Scientist: The target is an RNase H type-1 domain-containing protein from Bacteria candidate phyla, possibly just one domain of it: MGREGEPVHKLFVHTCGISRGNPGAAAVGLLLLDEQGHVVEEVGELIGRATPEVAEYKALIAGARKAADYSPDEAVFLTDSHVLVNQVNGVSQPREPHLQYLNQLALELLGQLPKWRLNYLESDANSAARRLAEQAFREKNRSERERARLARELSERLSLLSLDELRKVESFIRSLRAKSA

The starting design is a 65-residue minibinder: MTREEYLKHKQEFQNESAELNKALTKAGLSEESKEERAEIDKRFSKAHSDWQAVQRQYARDLKAQ

Predicted structure:
Amino acid sequence: MGREGEPVHKLFVHTCGISRGNPGAAAVGLLLLDEQGHVVEEVGELIGRATPEVAEYKALIAGARKAADYSPDEAVFLTDSHVLVNQVNGVSQPREPHLQYLNQLALELLGQLPKWRLNYLESDANSAARRLAEQAFREKNRSERERARLARELSERLSLLSLDELRKVESFIRSLRAKSA
Amino acid sequence: MTREEYLKHKQEFQNESAELNKALTKAGLSEESKEERAEIDKRFSKAHSDWQAVQRQYARDLKAQ
Repeated sequence: MGREGEPVHKLFVHTCGISRGNPGAAAVGLLLLDEQGHVVEEVGELIGRATPEVAEYKALIAGARKAADYSPDEAVFLTDSHVLVNQVNGVSQPREPHLQYLNQLALELLGQLPKWRLNYLESDANSAARRLAEQAFREKNRSERERARLARELSERLSLLSLDELRKVESFIRSLRAKSA
Repeated sequence: MTREEYLKHKQEFQNESAELNKALTKAGLSEESKEERAEIDKRFSKAHSDWQAVQRQYARDLKAQ
């Protein structure tokens, strides 16, 4: 019943934010399930650089936005971050201004849902969301290796070009960079 | 309410949440445990609502001081 194109009465949204440093390269993973435990959607996405705390907040924020796309009557969010759970549920308060902002944004987005809760889930039980975040890094690494290989091959080919040919390549590259700027 | 009463309610919410989380983990995700999970979820919903009410009351009390 809770499949693509049909209303989902209640969503279970597993979120995980990971960071490779404090701060470091970061990613979020989202796993949305219906009441029967069927997968509604999976998301793995890089979010740039973040501290671990920011990554967890951004995962929850992304989860809240994604959940809203399904117009559920209720969404139950699940995370293995004790700090996030306590701060969003009002048990403790973030001290740093940027975390206070993310806390307020998360509560605003959650509040747009008819009904929501945020519960703690042990890390082992949240492994699917974590794996989705980790997959985002693996995809980036593969893409970076491919880019590096191609750059080396092109550099070798450029060394064999005449001056006239190099001028044409230079003009093309300028066109590409100007358009992206 | 007093700060001491507020902190007691906070501890009760944390304890109830932890207990329900353990029960949910043990229940699993199978179709066989569907009714058990629904009962645990109902208790989570009540615990959250009760805690939010406490937070609102305490905030009003602090403002009146």

Where do they meet?

Colleague: The site spans target strand residues Lys10, Glu74 and Lys115 through Tyr120, along with Asn89 in a helix and Gly90 and Val91 in the adjoining loop. All structures and binding effects here are computed predictions, not experimental measurements.

On the binder's first helix, Lys10, Phe13 and Gln14 gather around target Val91, while Asn21 touches target Tyr120. On its second helix, Asp41, Phe44, Ser45 and His48 face the strands around target Arg117, and Trp51 reaches target Asn89. Note that each chain has its own Lys10.

Scientist: What does Gln14→Lys do in the binder's first helix?

Colleague: Computed binding goes up, and this variant becomes the current lead. Glutamine rests against target Val91, and so does lysine. The substitution brings a positive charge and a longer hydrocarbon stretch that might suit valine, but the contacts themselves show no clear reason for the gain.

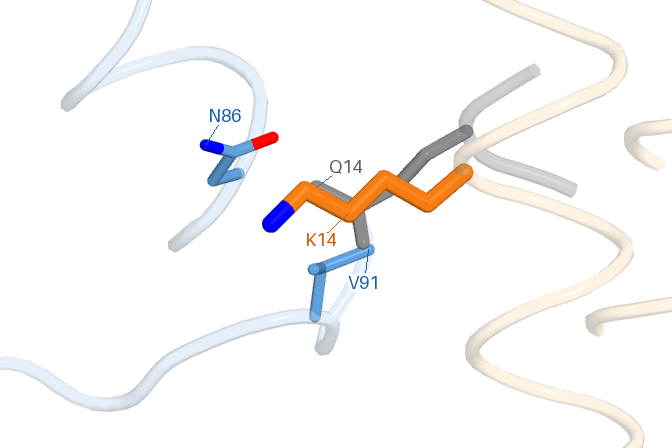
Gln14→Lys near target Asn86 and Val91, with the old side chain in gray, the new one in orange and target residues in blue. Here and below, any dashes link polar atoms that lie close in one sampled model; the discussion ignores those that don't recur across predictions.

Scientist: And Lys26→Ala, farther along that helix?

Colleague: The calculation disfavors it, so Lys26 stays. Neither side chain keeps in touch with the target, which leaves the loss unexplained by the interface.

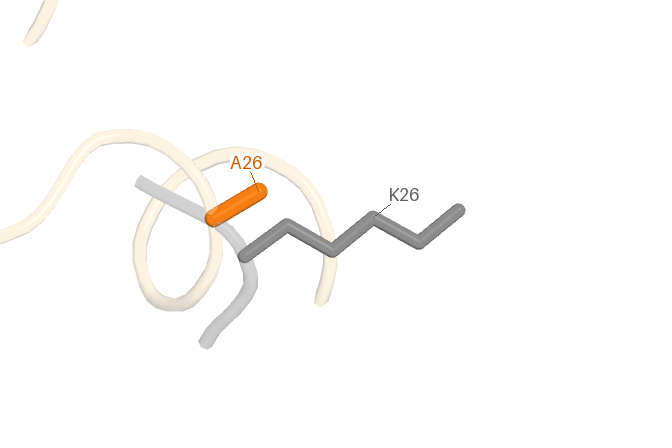
Lys26→Ala on the binder, with no target residue near enough to draw.

Scientist: How about Phe44→Gln/Trp51→Lys in the second helix?

Colleague: The modelled interaction gets far weaker. In the current lead, Phe44 lies against target Arg117 and Asn119, and Trp51 hydrogen-bonds to the backbone of target Asn89. With both aromatic rings exchanged for flexible polar chains, the binder cannot be placed reliably. Lost packing surface is a plausible cause, though the blame cannot be divided between the substitutions.

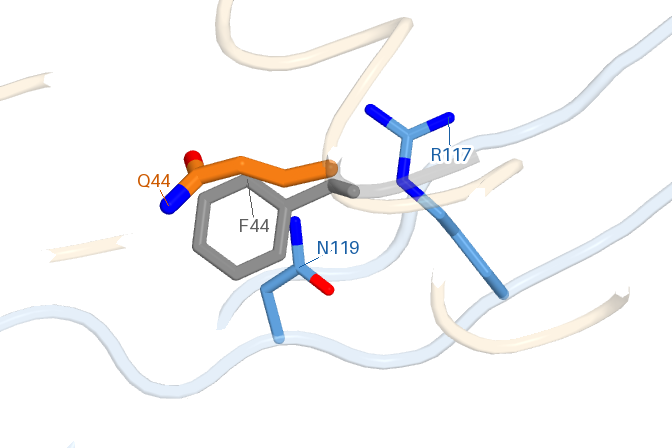
Phe44→Gln beside target Arg117 and Asn119, with the variant laid onto the earlier design's pose.

Scientist: What happens with Asp41→Trp/Ser45→Gln, on the same helix?

Colleague: Computed binding goes down sharply. Asp41 forms salt bridges with target Lys10 and Arg117, and Ser45 hydrogen-bonds to target Lys115. The variant has no dependable pose from which to read new contacts. It removes a negative charge from a basic patch and enlarges both side chains, and either effect could be responsible.

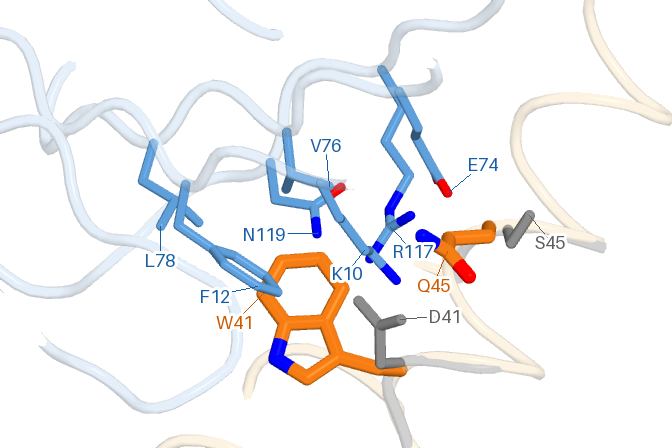
Asp41→Trp/Ser45→Gln overlaid on the earlier pose, among target residues including Lys10, Phe12, Glu74 and Arg117.

Scientist: And Asp41→His alone?

Colleague: That is predicted to destabilize the complex greatly, and the binding arrangement is again uncertain. Histidine can make hydrogen bonds, but it cannot supply aspartate's negative charge to target Lys10 and Arg117. Since this substitution stands alone, it suggests that the charge pairing anchors the interface, which also fits the tryptophan variant.

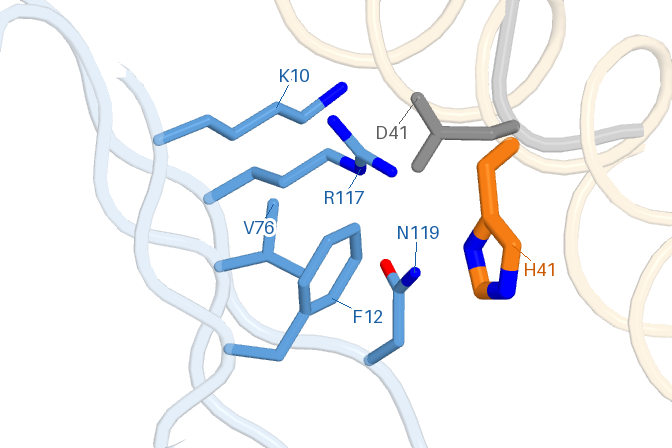
Asp41→His overlaid on the earlier pose, with target Lys10, Phe12, Val76, Arg117 and Asn119.

Scientist: What about Phe44→Lys by itself?

Colleague: The modelled interaction gets weaker. Phenylalanine sits against target Arg117 and Asn119, whereas lysine only grazes them. A positive tip is probably a poor neighbor for arginine, and the thin chain offers less surface than a ring. The current lead still carries only Gln14→Lys.

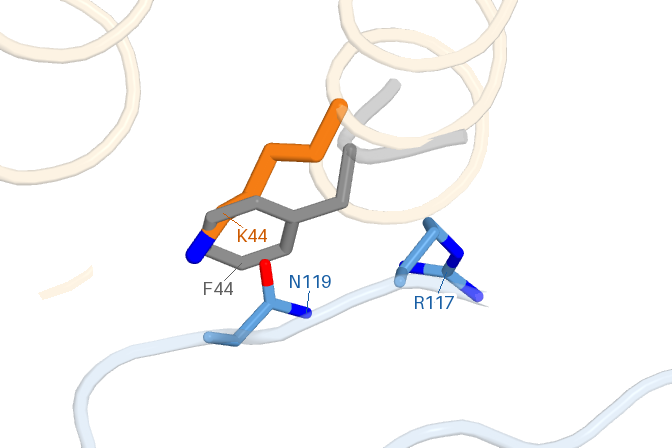
Phe44→Lys next to target Arg117 and Asn119.

Scientist: One helical turn along, what does His48→Thr do?

Colleague: It is favored by the calculation and joins Lys14 in the current lead. Just before this substitution, His48 hydrogen-bonds to target Asn89 and lies against Trp116 and Arg117. Threonine keeps only the Arg117 contact, and binder Lys10 also loses its hydrogen bond to the backbone of target Val91. Those losses do not explain an improvement. Perhaps a smaller side chain simply fits more easily here.

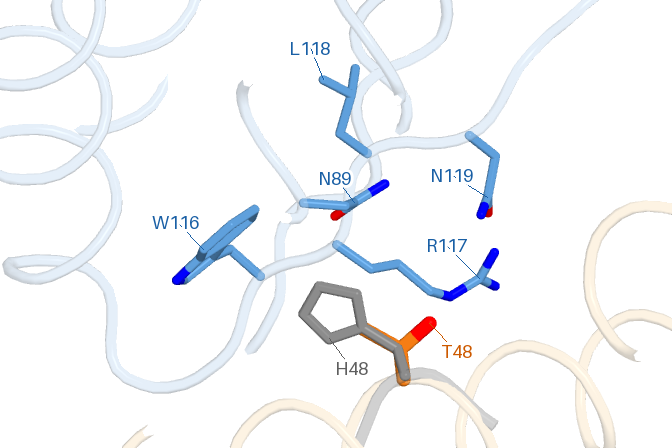
His48→Thr with target Asn89, Trp116, Arg117, Leu118 and Asn119.

Scientist: How does Lys14→Glu/Ser45→Arg fare, with a substitution in each helix?

Colleague: Computed binding falls a long way. Lys14 touches target Val91 and Ser45 hydrogen-bonds to target Lys115, but their replacements cannot be located with confidence. Glutamate reverses the charge at position 14, while arginine would bring bulk and positive charge near target Lys115 and Arg117. Either or both could do the damage.

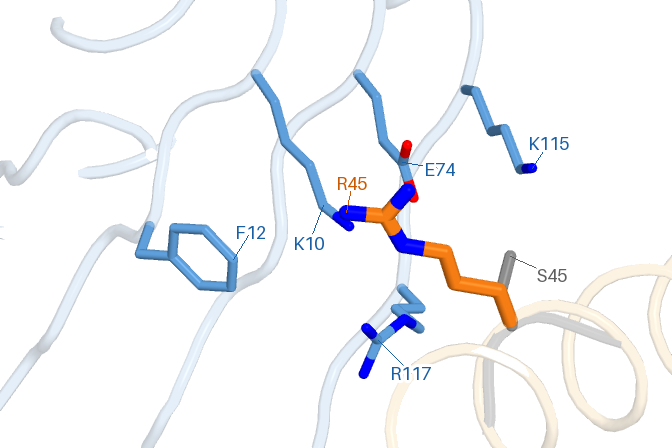
Ser45→Arg overlaid on the earlier pose, with target Lys10, Phe12, Glu74, Lys115 and Arg117.

Scientist: What if the only substitution is Lys14→Tyr?

Colleague: The calculation strongly disfavors it. Lysine's contact with target Val91 gives way to a complex too uncertain to interpret. Because lysine does better than both glutamine and tyrosine, the position may prefer a flexible, positively charged chain. Adding a ring near valine is evidently not enough.

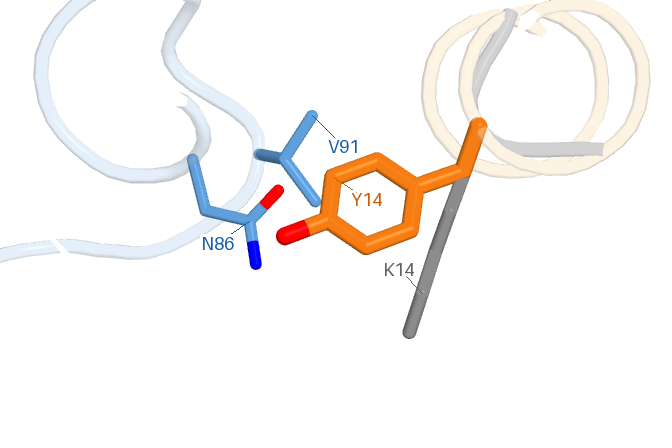
Lys14→Tyr near target Asn86 and Val91, superimposed on the earlier pose.

Scientist: Back on the second helix, what about Ser45→Glu?

Colleague: The modelled interaction becomes much weaker. Serine's hydrogen bond to target Lys115 turns into a salt bridge, and glutamate also leans on target Arg117, both of which look attractive. However, the new carboxylate lands close to target Glu74. Repulsion between those like charges may outweigh the gains, so a new salt bridge has to be judged with all its neighbors in view.

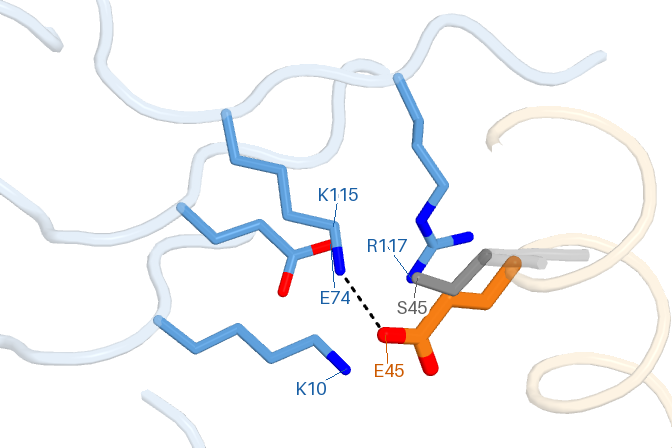
Ser45→Glu among target Lys10, Glu74, Lys115 and Arg117.

Scientist: And Phe13→Ile/Ser45→Thr?

Colleague: This pair is predicted to destabilize the complex severely. Phe13, in the first helix, covers target Asn89 and Val91, while Ser45 bonds to target Lys115. No trustworthy pose emerges for the variant. Both substitutions keep the general chemistry but add a branch next to the backbone, which changes shape and tends to suit helices less well. Their separate effects are unknown.

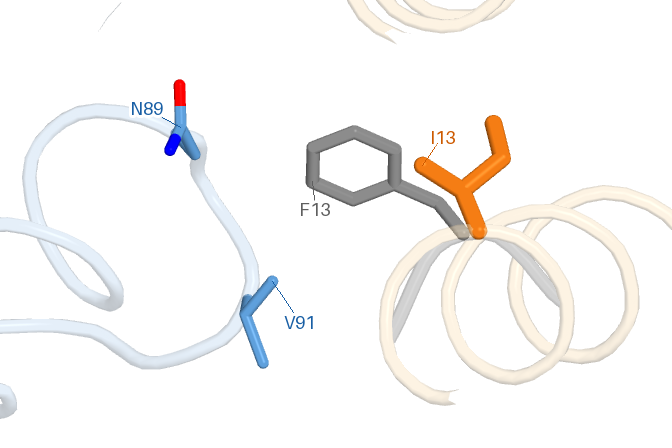
Phe13→Ile beside target Asn89 and Val91, with the variant placed on the earlier pose.

Scientist: What does Gln52→Phe do in the second helix?

Colleague: Computed binding drops steeply, so Gln52 stays. In the current lead, glutamine both rests on target Trp116 and hydrogen-bonds to its backbone. Phenylalanine's side chain cannot make that bond and is bulkier too. That may explain the loss, though the variant's placement is too doubtful to confirm it.

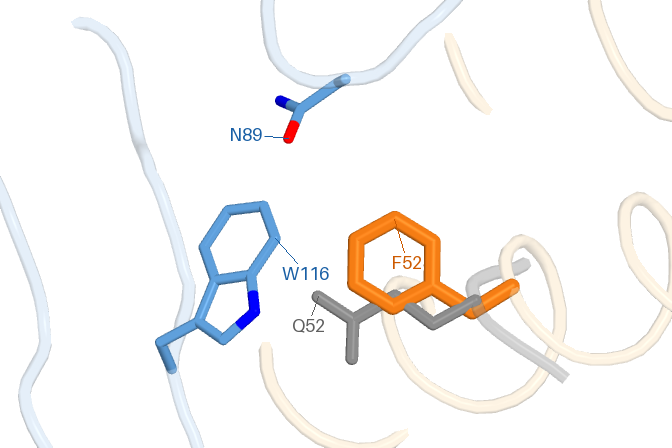
Gln52→Phe with target Asn89 and Trp116.

Scientist: How about Lys10→Arg/Glu36→Ile on the binder?

Colleague: The modelled interaction gets stronger, and both join Lys14 and Thr48 in the current lead. Arg10 lies against target Val91 just as lysine does. Position 36, in the second helix, has no lasting target contact as either glutamate or isoleucine. The contacts leave the gain unexplained, and neither substitution can take the credit alone.

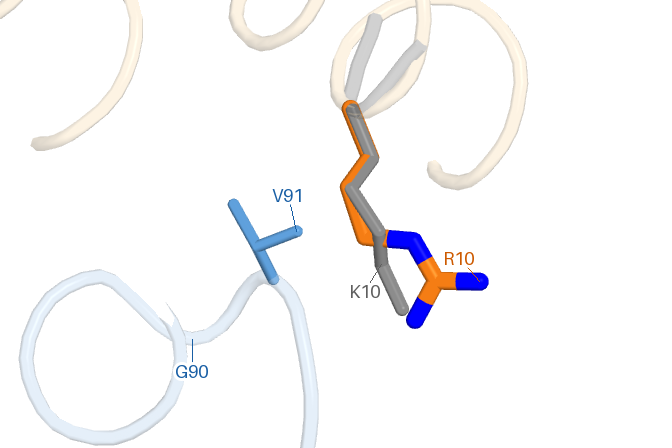
Binder Lys10→Arg beside target Gly90 and Val91.

Scientist: What comes of Lys42→Ala in the second helix?

Colleague: Computed binding is essentially unchanged, and the current lead keeps Lys42. Although the position is next to binder Asp41, neither lysine nor alanine steadily engages the target, which is consistent with a neutral result.

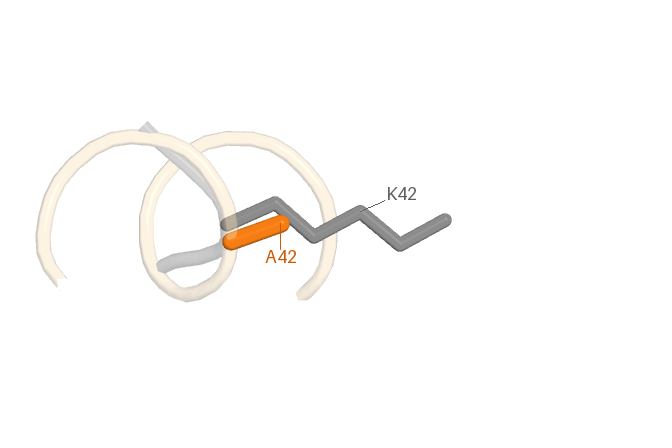
Lys42→Ala on the binder, with no target residue within drawing range.

Scientist: And Arg10→Gln in the first helix?

Colleague: The calculation has no clear preference, so Arg10 remains. Glutamine keeps the contact with target Val91 and adds a hydrogen bond to the backbone of target Gly90, without a net benefit. A positive charge therefore seems dispensable at this position, at least when glutamine takes its place.

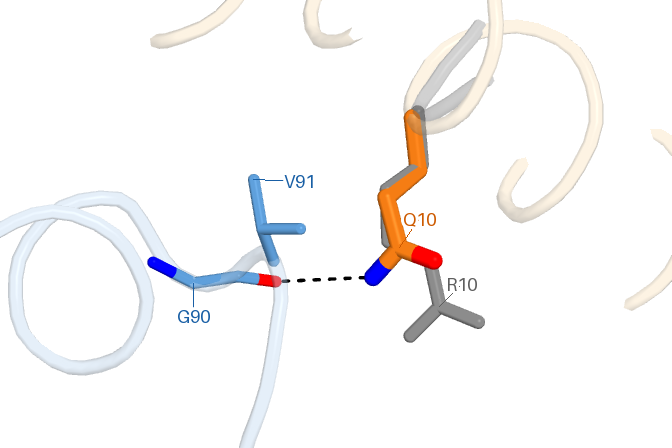
Binder Arg10→Gln near target Gly90 and Val91.

Scientist: What does Phe44→Ile give?

Colleague: Computed binding goes down, and the substitution is not kept. Isoleucine hardly reaches target Arg117 and Asn119, where phenylalanine makes steady contact. Nearby, binder Ser45 loses its hydrogen bond to target Lys115 and settles against Arg117 instead. Being nonpolar is apparently not sufficient at position 44, and reach or shape probably matters too.

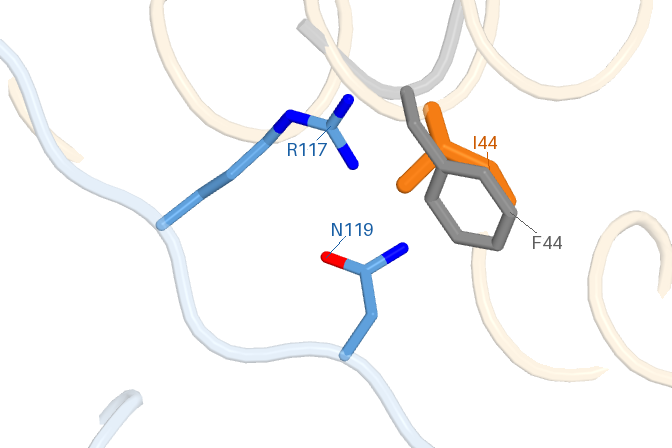
Phe44→Ile next to target Arg117 and Asn119.

Scientist: How does Trp51→Tyr compare with the current lead?

Colleague: It is disfavored by the calculation, so Trp51 stays. Tyrosine preserves the hydrogen bond to the backbone of target Asn89, and binder Ser45 even gains one to target Glu74. The contacts do not account for the decline, though tryptophan's larger ring may offer a better fit or bonding geometry.

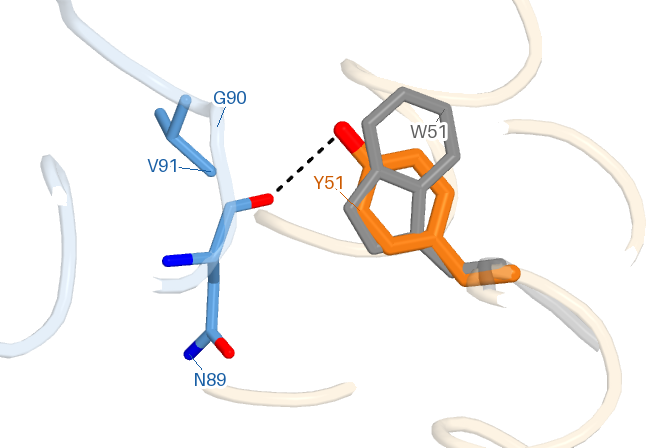
Trp51→Tyr with target Asn89, Gly90 and Val91.

Scientist: What about Ala18→Asp/Phe44→Met?

Colleague: The pair is predicted to stabilize the complex, and both enter the current lead. Position 18, in the first helix, makes no persistent target contact before or after. Methionine maintains phenylalanine's packing against target Arg117 and Asn119, which lysine and isoleucine largely lose. Its long, unbranched, uncharged chain may adapt well to that surface, but the improvement cannot be assigned to either substitution separately.

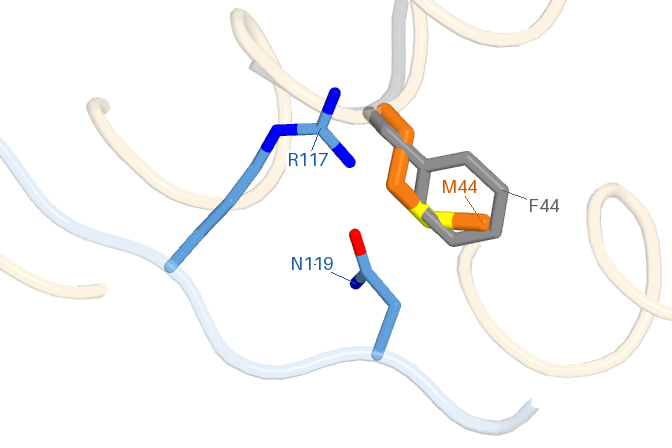
Phe44→Met beside target Arg117 and Asn119.

Scientist: Which design comes out best overall?

Colleague: The one carrying Lys10→Arg/Gln14→Lys/Ala18→Asp/Glu36→Ile/Phe44→Met/His48→Thr. Its computed binding is far above that of the starting design, and its interface is predicted with confidence. Its sequence is: MTREEYLKHRQEFKNESDELNKALTKAGLSEESKEIRAEIDKRMSKATSDWQAVQRQYARDLKAQ

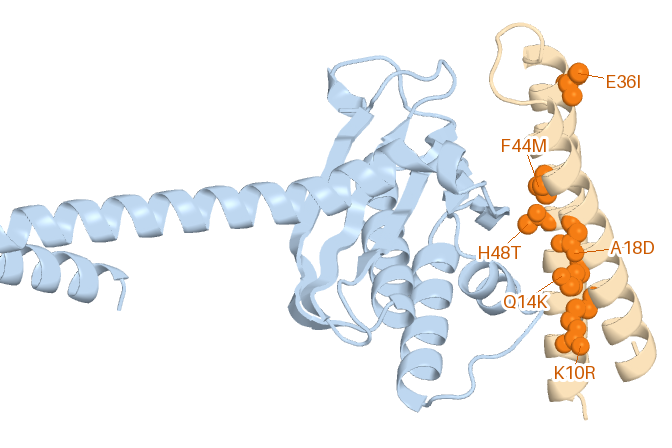
The whole final complex, with the target in pale blue, the binder in pale orange and side chains that differ from the start as orange spheres.

Scientist: So what does this target want from a binder?

Colleague: Along the target's strands, the predictions favor aspartate at binder position 41, paired with target Lys10 and Arg117. At 44 they favor a nonpolar side chain that reaches target Arg117 and Asn119, such as methionine or phenylalanine. Position 45 does best as a small serine bonding to target Lys115, although only glutamate is compared with it in isolation. At 48, compact threonine against target Arg117 is preferred to histidine.

Around target Val91, the favored binder has phenylalanine at 13, lysine at 14 and a long polar chain at 10, where arginine and glutamine do about equally well. The target's backbone also offers footholds: binder Trp51 and Gln55 hydrogen-bond to it at Asn89, and binder Gln52 at Trp116.

The predictions argue against removing the charge at binder position 41, putting an acid at 45 near target Glu74, using lysine or isoleucine at 44, introducing aromatic rings at 14 or 52, and trading Trp51 for tyrosine. They also favor keeping binder Lys26 over alanine despite its lack of target contact. Across these variants, an added hydrogen bond or salt bridge does not by itself raise computed binding, and the fit of shape and charge to the surroundings appears to matter more.